A minibinder against a Bacillota polymerase beta nucleotidyltransferase domain-containing protein

A tryptophan on a helix marks this binding site, with hydrophobic residues beside it, a strand nearby and many acidic side chains around it. The target is a polymerase beta nucleotidyltransferase domain-containing protein from Bacillota, possibly a single domain of it.

Target sequence: MVLDISDIYAEIKNIAAKYENIQKVMLFGSRARGDNREKSDIDIAVFPKECPFEQEAAFWLEIEDIDTLLKFDIAVINEDTERELIENIERDGVLLYGQDQKKV

Starting minibinder, 66 residues: ENFVERIVRILRRMQIRNPDYADILERLINSVLDMARAGESERSILETVVMVLLEISRLKRAAKRQ

The binder's first helix lies along target Leu61, Glu64 and Asp65. Its third helix runs from target Phe53 across the tryptophan, Trp60, to the strand bearing Asp73 and Ile74. All structures and binding effects here are computed, not measured. Each variant adds mutations to the working design, meaning the best binder so far, initially the starting sequence.

Computationally, the binder carrying p.Met14Asn/p.Asn18Asp binds much less favorably than the working design. In the first helix, Met14 rests against target Glu64, and Asn14 hydrogen-bonds to it instead. Loop residue 18 stays against target Lys71. Lost hydrophobic surface or added negative charge near an acidic site could be responsible, but the two cannot be separated.

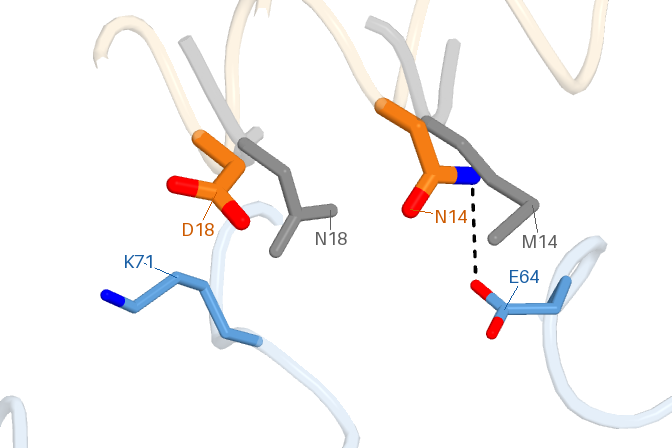
Binder p.Met14Asn/p.Asn18Asp with target Glu64 and Lys71, old side chains in gray, new ones in orange and target residues in blue. In every panel, a dashed line is a polar contact in that particular model; the text follows the consensus of the predictions, so the two can differ.

Basically, p.Arg65Asn leaves predicted binding about where it is. Arg65, at the end of the binder's third helix, forms a salt bridge with target Glu84, whereas Asn65 only grazes target Glu82. This peripheral charge pair appears dispensable, though the mutation is not kept.

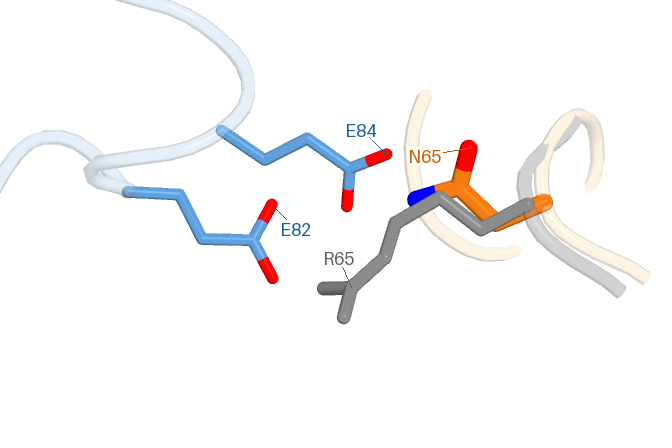
Binder p.Arg65Asn with target Glu82 and Glu84.

Think of p.Ile10Tyr/p.Met14Asn as a large downgrade to predicted binding. Binder Ile10 nestles among target Leu61, Glu64 and Asp65, with Met14 a helical turn away. The variant cannot be placed reliably on the target, so its contacts offer no explanation.

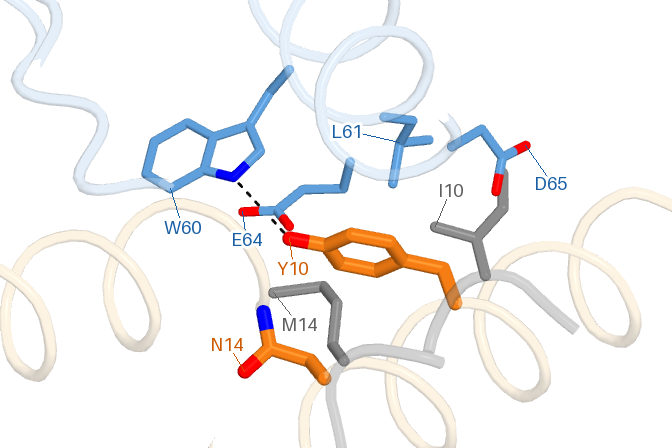
Binder p.Ile10Tyr/p.Met14Asn with target Trp60, Leu61, Glu64 and Asp65.

The p.Arg17Tyr/p.Ser57Phe variant is predicted to engage the target far less strongly than the working design. Binder Arg17 pairs with target Glu64 and hydrogen-bonds to the backbone of Glu64, Ile66 and Thr68. Binder Ser57 touches target Trp60 and bonds to the backbone of Ile74. Bulky rings may fit these polar roles poorly, but the modelled complex is too uncertain to tell.

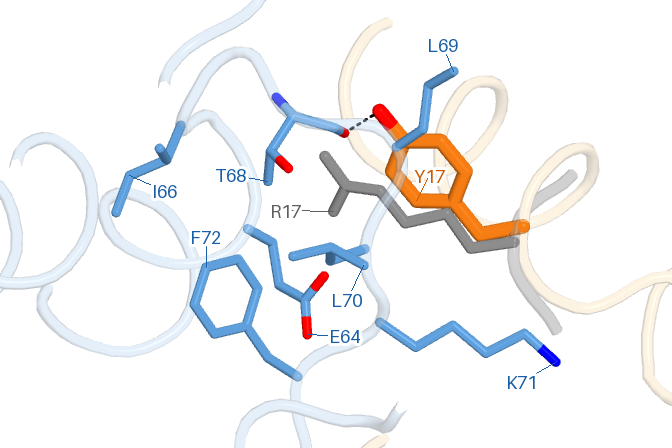
Binder p.Arg17Tyr with target Glu64, Ile66, Thr68 and Lys71.

The prediction for p.Arg6Glu/p.Ile10Asn is greatly impaired binding. Binder Arg6 forms a salt bridge with target Asp65, while Glu6 finds no lasting partner. Asn10 still meets target Leu61 but gives up Glu64 and Asp65. Both the charge reversal beside an acidic patch and the loss of a nonpolar side chain plausibly hurt.

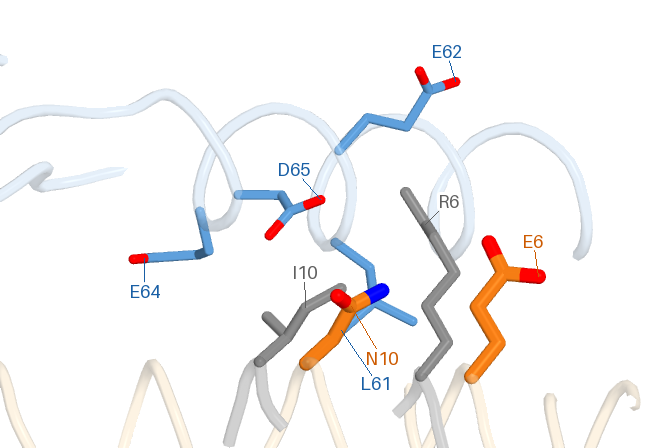
Binder p.Arg6Glu/p.Ile10Asn with target Leu61, Glu62, Glu64 and Asp65.

The binder is altered by p.Arg17Gln, and its modelled grip stays much as it was. Gln17 trades the arginine's salt bridge and backbone bonds around target Glu64 for packing and a backbone hydrogen bond with target Lys71. A few contacts lapse elsewhere, but binder Arg13 picks up the backbone of target Glu64, which may compensate. The working design retains Arg17.

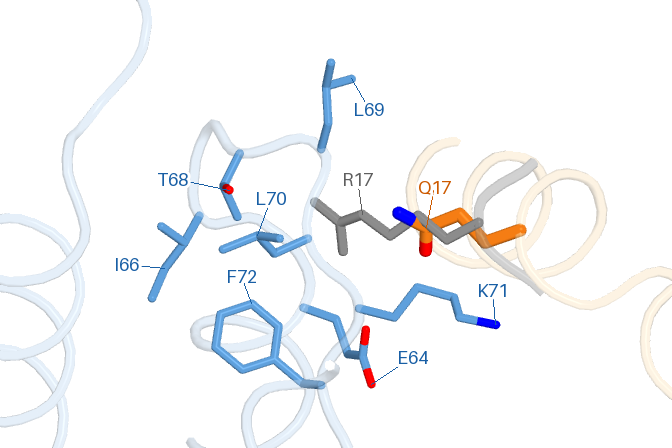
Binder p.Arg17Gln with target Glu64, Ile66, Thr68 and Lys71.

Computationally, the binder carrying p.Arg43Val/p.Leu53His binds less favorably than the working design. Early in the third helix, Val43 loses the arginine's salt bridge to target Glu54. Binder Leu53 lies against target Trp60, and His53 keeps that contact, adds a hydrogen bond to it and reaches target Ile74. These gains apparently fail to offset the lost charge pair, the burial of a polar ring, or both.

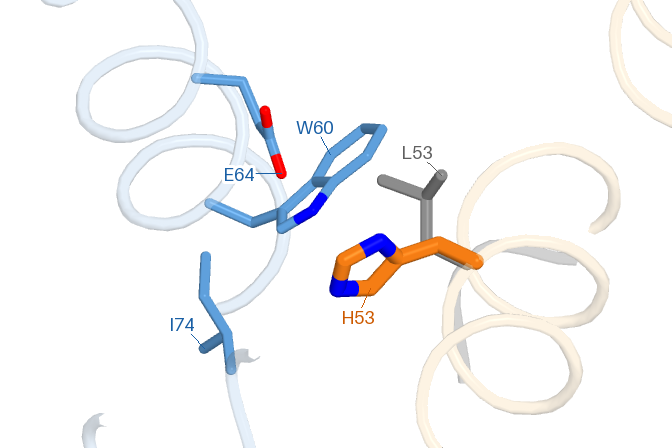
Binder p.Leu53His with target Trp60, Glu64 and Ile74.

Basically, p.Leu53Ile pushes predicted binding sharply downward. Both isomers lie against target Trp60, and binder Met14 now touches that ring too, so the contacts do not explain the drop. Isoleucine branches closer to the backbone, which may suit this helical position poorly.

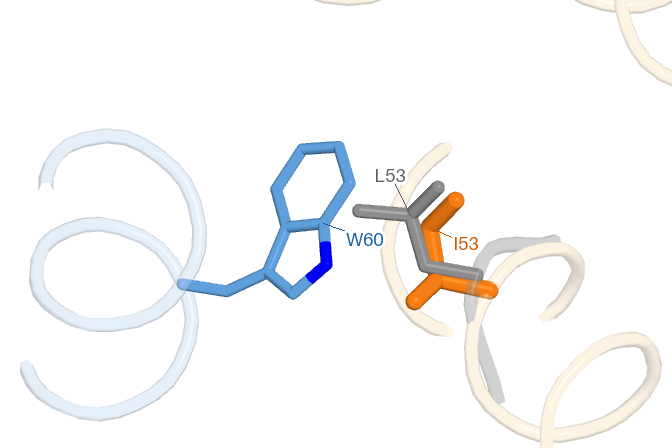
Binder p.Leu53Ile with target Trp60.

Think of p.Leu53Tyr as a downgrade to computed binding. Tyr53 stays on target Trp60 and extends to Ile74, hydrogen-bonding to its backbone. Meanwhile, binder Ser57 loses its own bond to that backbone, and binder Leu54 leaves target Val76. The hydroxyl seems to compete with an existing interaction and unsettle the helix against the strand.

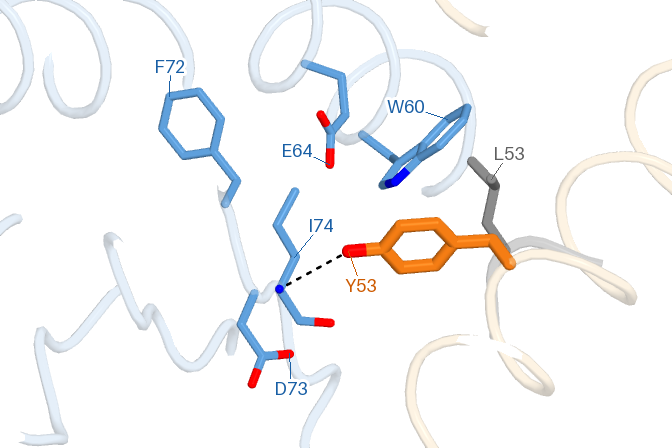
Binder p.Leu53Tyr with target Trp60, Phe72, Asp73 and Ile74.

The p.Ile7Tyr/p.Met14Lys variant is expected to engage the target less strongly than the working design. Tyr7 touches target Leu61, as the isoleucine does. Lys14 gains a salt bridge with target Glu64, but binder Arg17 loses its own, along with its bonds to the target backbone at Glu64 and Ile66. The new charge may merely displace a better-placed one, although Tyr7 could also contribute.

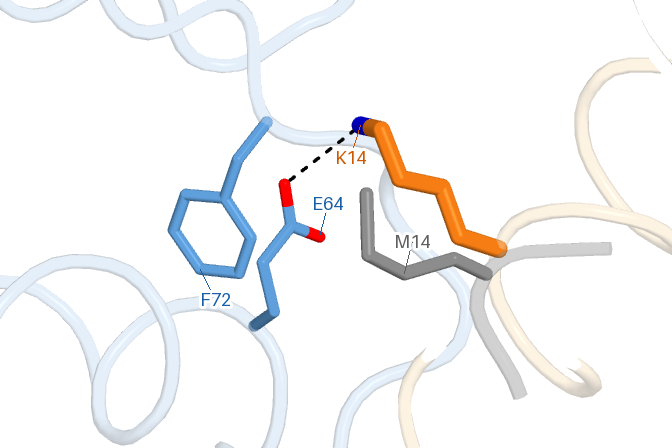
Binder p.Met14Lys with target Glu64 and Phe72.

For p.Arg9Lys/p.Arg61Tyr, the model gives impaired binding. Binder Arg9 has a salt bridge to target Asp65, which the shorter lysine hardly reaches. Binder residue 61 leans on target Leu85 as either arginine or tyrosine. The lost bridge is the likelier cause, though this pair alone cannot establish it.

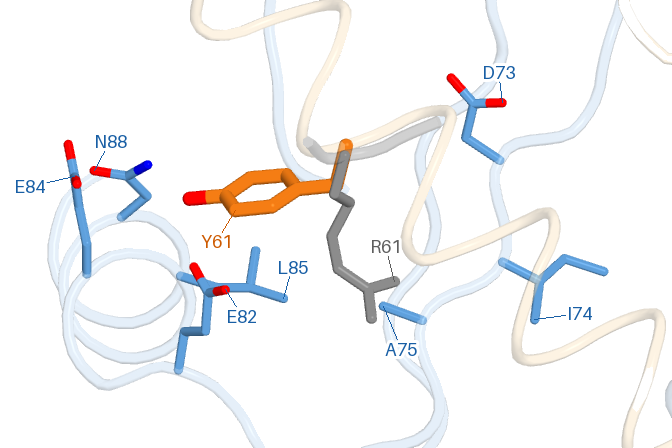
Binder p.Arg61Tyr with target Asp73, Glu82, Glu84 and Leu85.

The binder is altered by p.Ser57Asp/p.Arg61Ala, and its predicted grip loosens greatly. Asp57 remains against target Trp60 but loses the serine's bond to the Ile74 backbone and brings a negative charge close to target Asp73. Ala61 has no stable contact, and binder Leu54 comes off target Val76. Charge repulsion is a plausible cause, perhaps compounded by the lost packing.

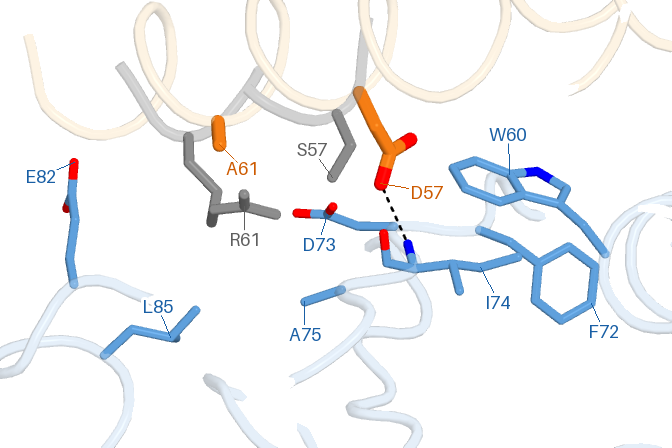
Binder p.Ser57Asp/p.Arg61Ala with target Trp60, Asp73, Ile74 and Leu85.

Computationally, the binder carrying p.Arg6Leu/p.Leu53Lys compares unfavorably with the working design. Leu6 gives up the salt bridge to target Asp65. Lys53 lies along target Trp60 and bonds to the Ile74 backbone, while binder Ser57 and Leu54 lose their holds on the strand. The same shift occurs with Tyr53, suggesting that a donor reaching this backbone from binder position 53 is disruptive.

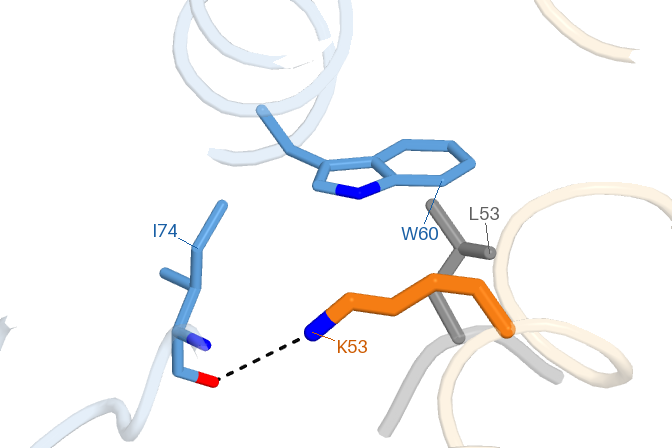
Binder p.Leu53Lys with target Trp60 and Ile74.

Basically, p.Leu46Tyr/p.Leu53Phe pushes predicted binding upward. Binder Leu46 meets only target Ala57, whereas Tyr46 spreads over Glu54, Ala57, Ala58 and Leu61 of the target helix. Binder Phe53 keeps target Trp60 and adds Leu61. The small alanines probably leave room for a ring, and phenylalanine offers the tryptophan an aromatic partner with no competing hydroxyl. Neither mutation can be credited alone, and both enter the working design.

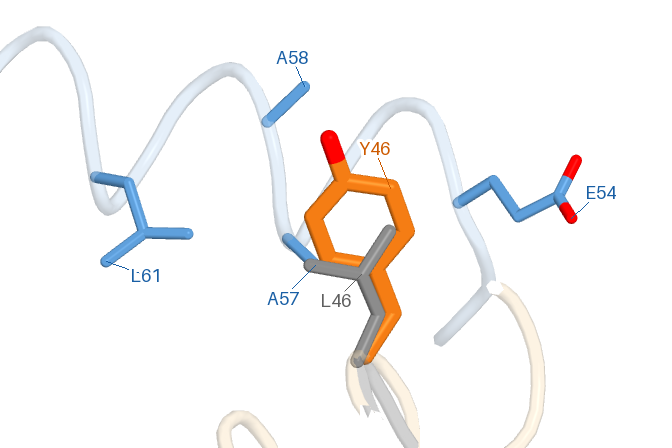
Binder p.Leu46Tyr with target Glu54, Ala57, Ala58 and Leu61.

Think of p.Arg61Tyr, now on its own, as neutral for predicted binding. In the updated working design, Arg61 pairs with target Asp73, and Tyr61 exchanges that for packing against target Glu82 and Leu85. The mutation is not adopted, but it points further toward Lys9 as the trouble in the earlier pair, allowing for the different background.

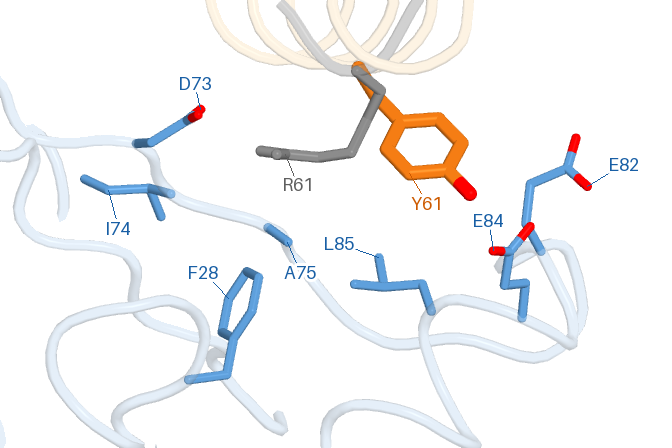
Binder p.Arg61Tyr with target Asp73, Glu82 and Leu85.

The p.Arg61Leu variant is predicted to engage the target about as strongly as the working design. Leu61 only brushes target Leu85 and cannot pair with target Asp73. Binder Lys60 takes over that salt bridge, which may cover the loss. The working design keeps Arg61.

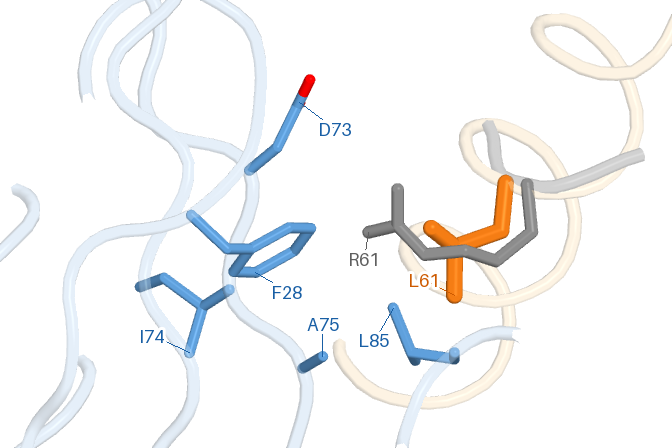
Binder p.Arg61Leu with target Asp73, Ala75 and Leu85.

The prediction for p.Ile7Val is essentially unaltered binding. Binder Ile7 sits against target Leu61, and valine, one carbon smaller, scarcely reaches it. That contact seems to matter little, perhaps because other binder side chains also cover the leucine. Ile7 stays.

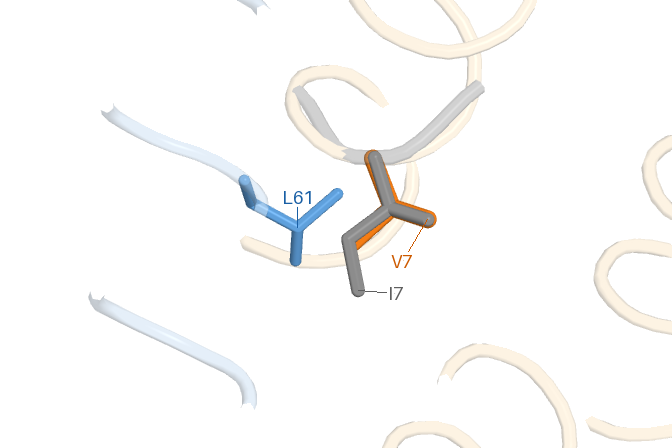
Binder p.Ile7Val with target Leu61.

The binder is altered by p.Val50Tyr, and its modelled grip tightens. In the third helix, Val50 touches only target Ala57, while Tyr50 covers target Phe53, Glu56, Ala57 and Trp60. Binder Arg43 and Tyr46 also gain contact with target Phe53. The ring appears to fill space between the target's aromatic side chains that valine leaves open. This mutation joins the working design.

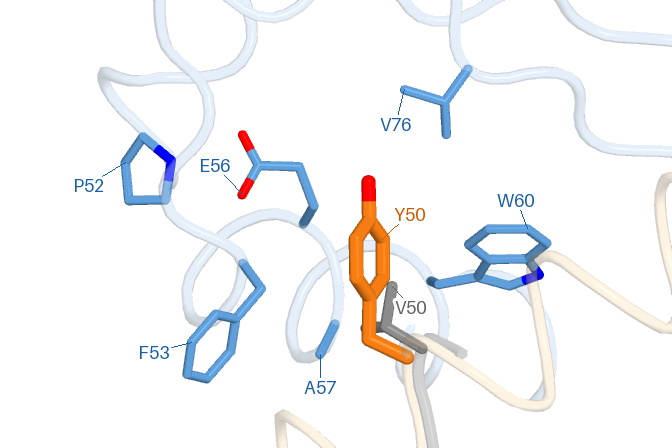
Binder p.Val50Tyr with target Phe53, Glu56, Ala57 and Trp60.

Computationally, the binder carrying p.Lys60Met/p.Arg65Lys binds comparably to the working design. Met60 loses the lysine's hydrogen bond to the backbone of target Phe72, and Lys65 preserves the salt bridge with target Glu84. Binder Arg17 gains contacts with target Leu70, Lys71 and Phe72, possibly making up the difference. Neither mutation is carried forward.

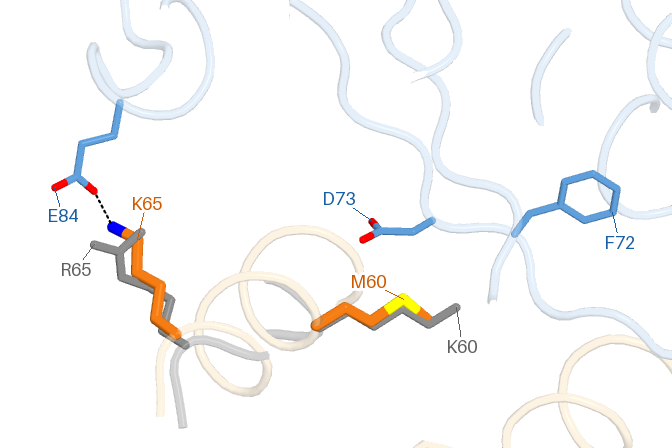
Binder p.Lys60Met/p.Arg65Lys with target Phe72, Asp73 and Glu84.

The best design overall carries p.Leu46Tyr/p.Val50Tyr/p.Leu53Phe. Its predicted binding is far better than that of the starting sequence, and its interface is modelled with confidence.

Final sequence: ENFVERIVRILRRMQIRNPDYADILERLINSVLDMARAGESERSIYETVYMVFLEISRLKRAAKRQ

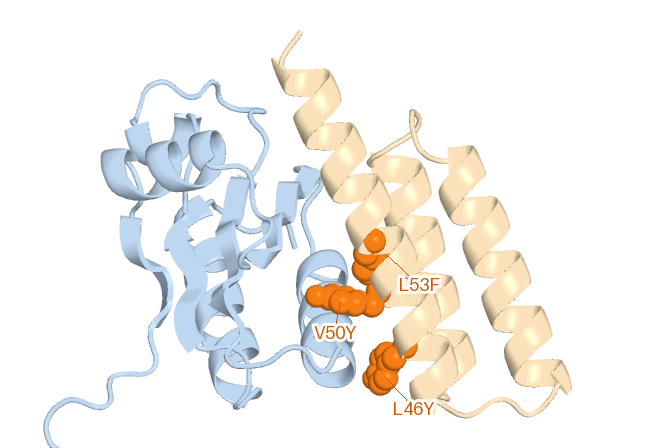
The whole final complex, with the target in pale blue, the binder in pale orange and side chains that differ from the start as orange spheres.

The predictions favor an aromatic face on the binder's third helix, with Tyr46, Tyr50 and Phe53 covering the target helix from its own Phe53 to Leu61. Only Tyr50 has its benefit shown in isolation. Binder position 53 is selective: the favored designs have leucine or phenylalanine, isoleucine and tyrosine each fare worse alone, and histidine and lysine appear only in weaker pairs. Nearby, the small binder Ser57 bonds to the target strand, and variants that place an acid or a bulky ring there fare much worse, though each carries a second mutation.

On the first helix, paired mutations suggest keeping nonpolar Ile10 and Met14 against the target surface around Glu64. Positive side chains suit the acidic surroundings, with binder Arg9 and Arg13 facing target Asp65, binder Arg43 facing target Glu54, and binder Lys64 facing target Asp41, Asp43 and Asp73, although Arg13 and Lys64 are never varied. Binder positions 7, 17, 60, 61 and 65 tolerate some substitutions without predicted gain. The predictions argue against adding negative charge near the target's acids, and against new polar contacts that only take a partner from a neighboring binder residue.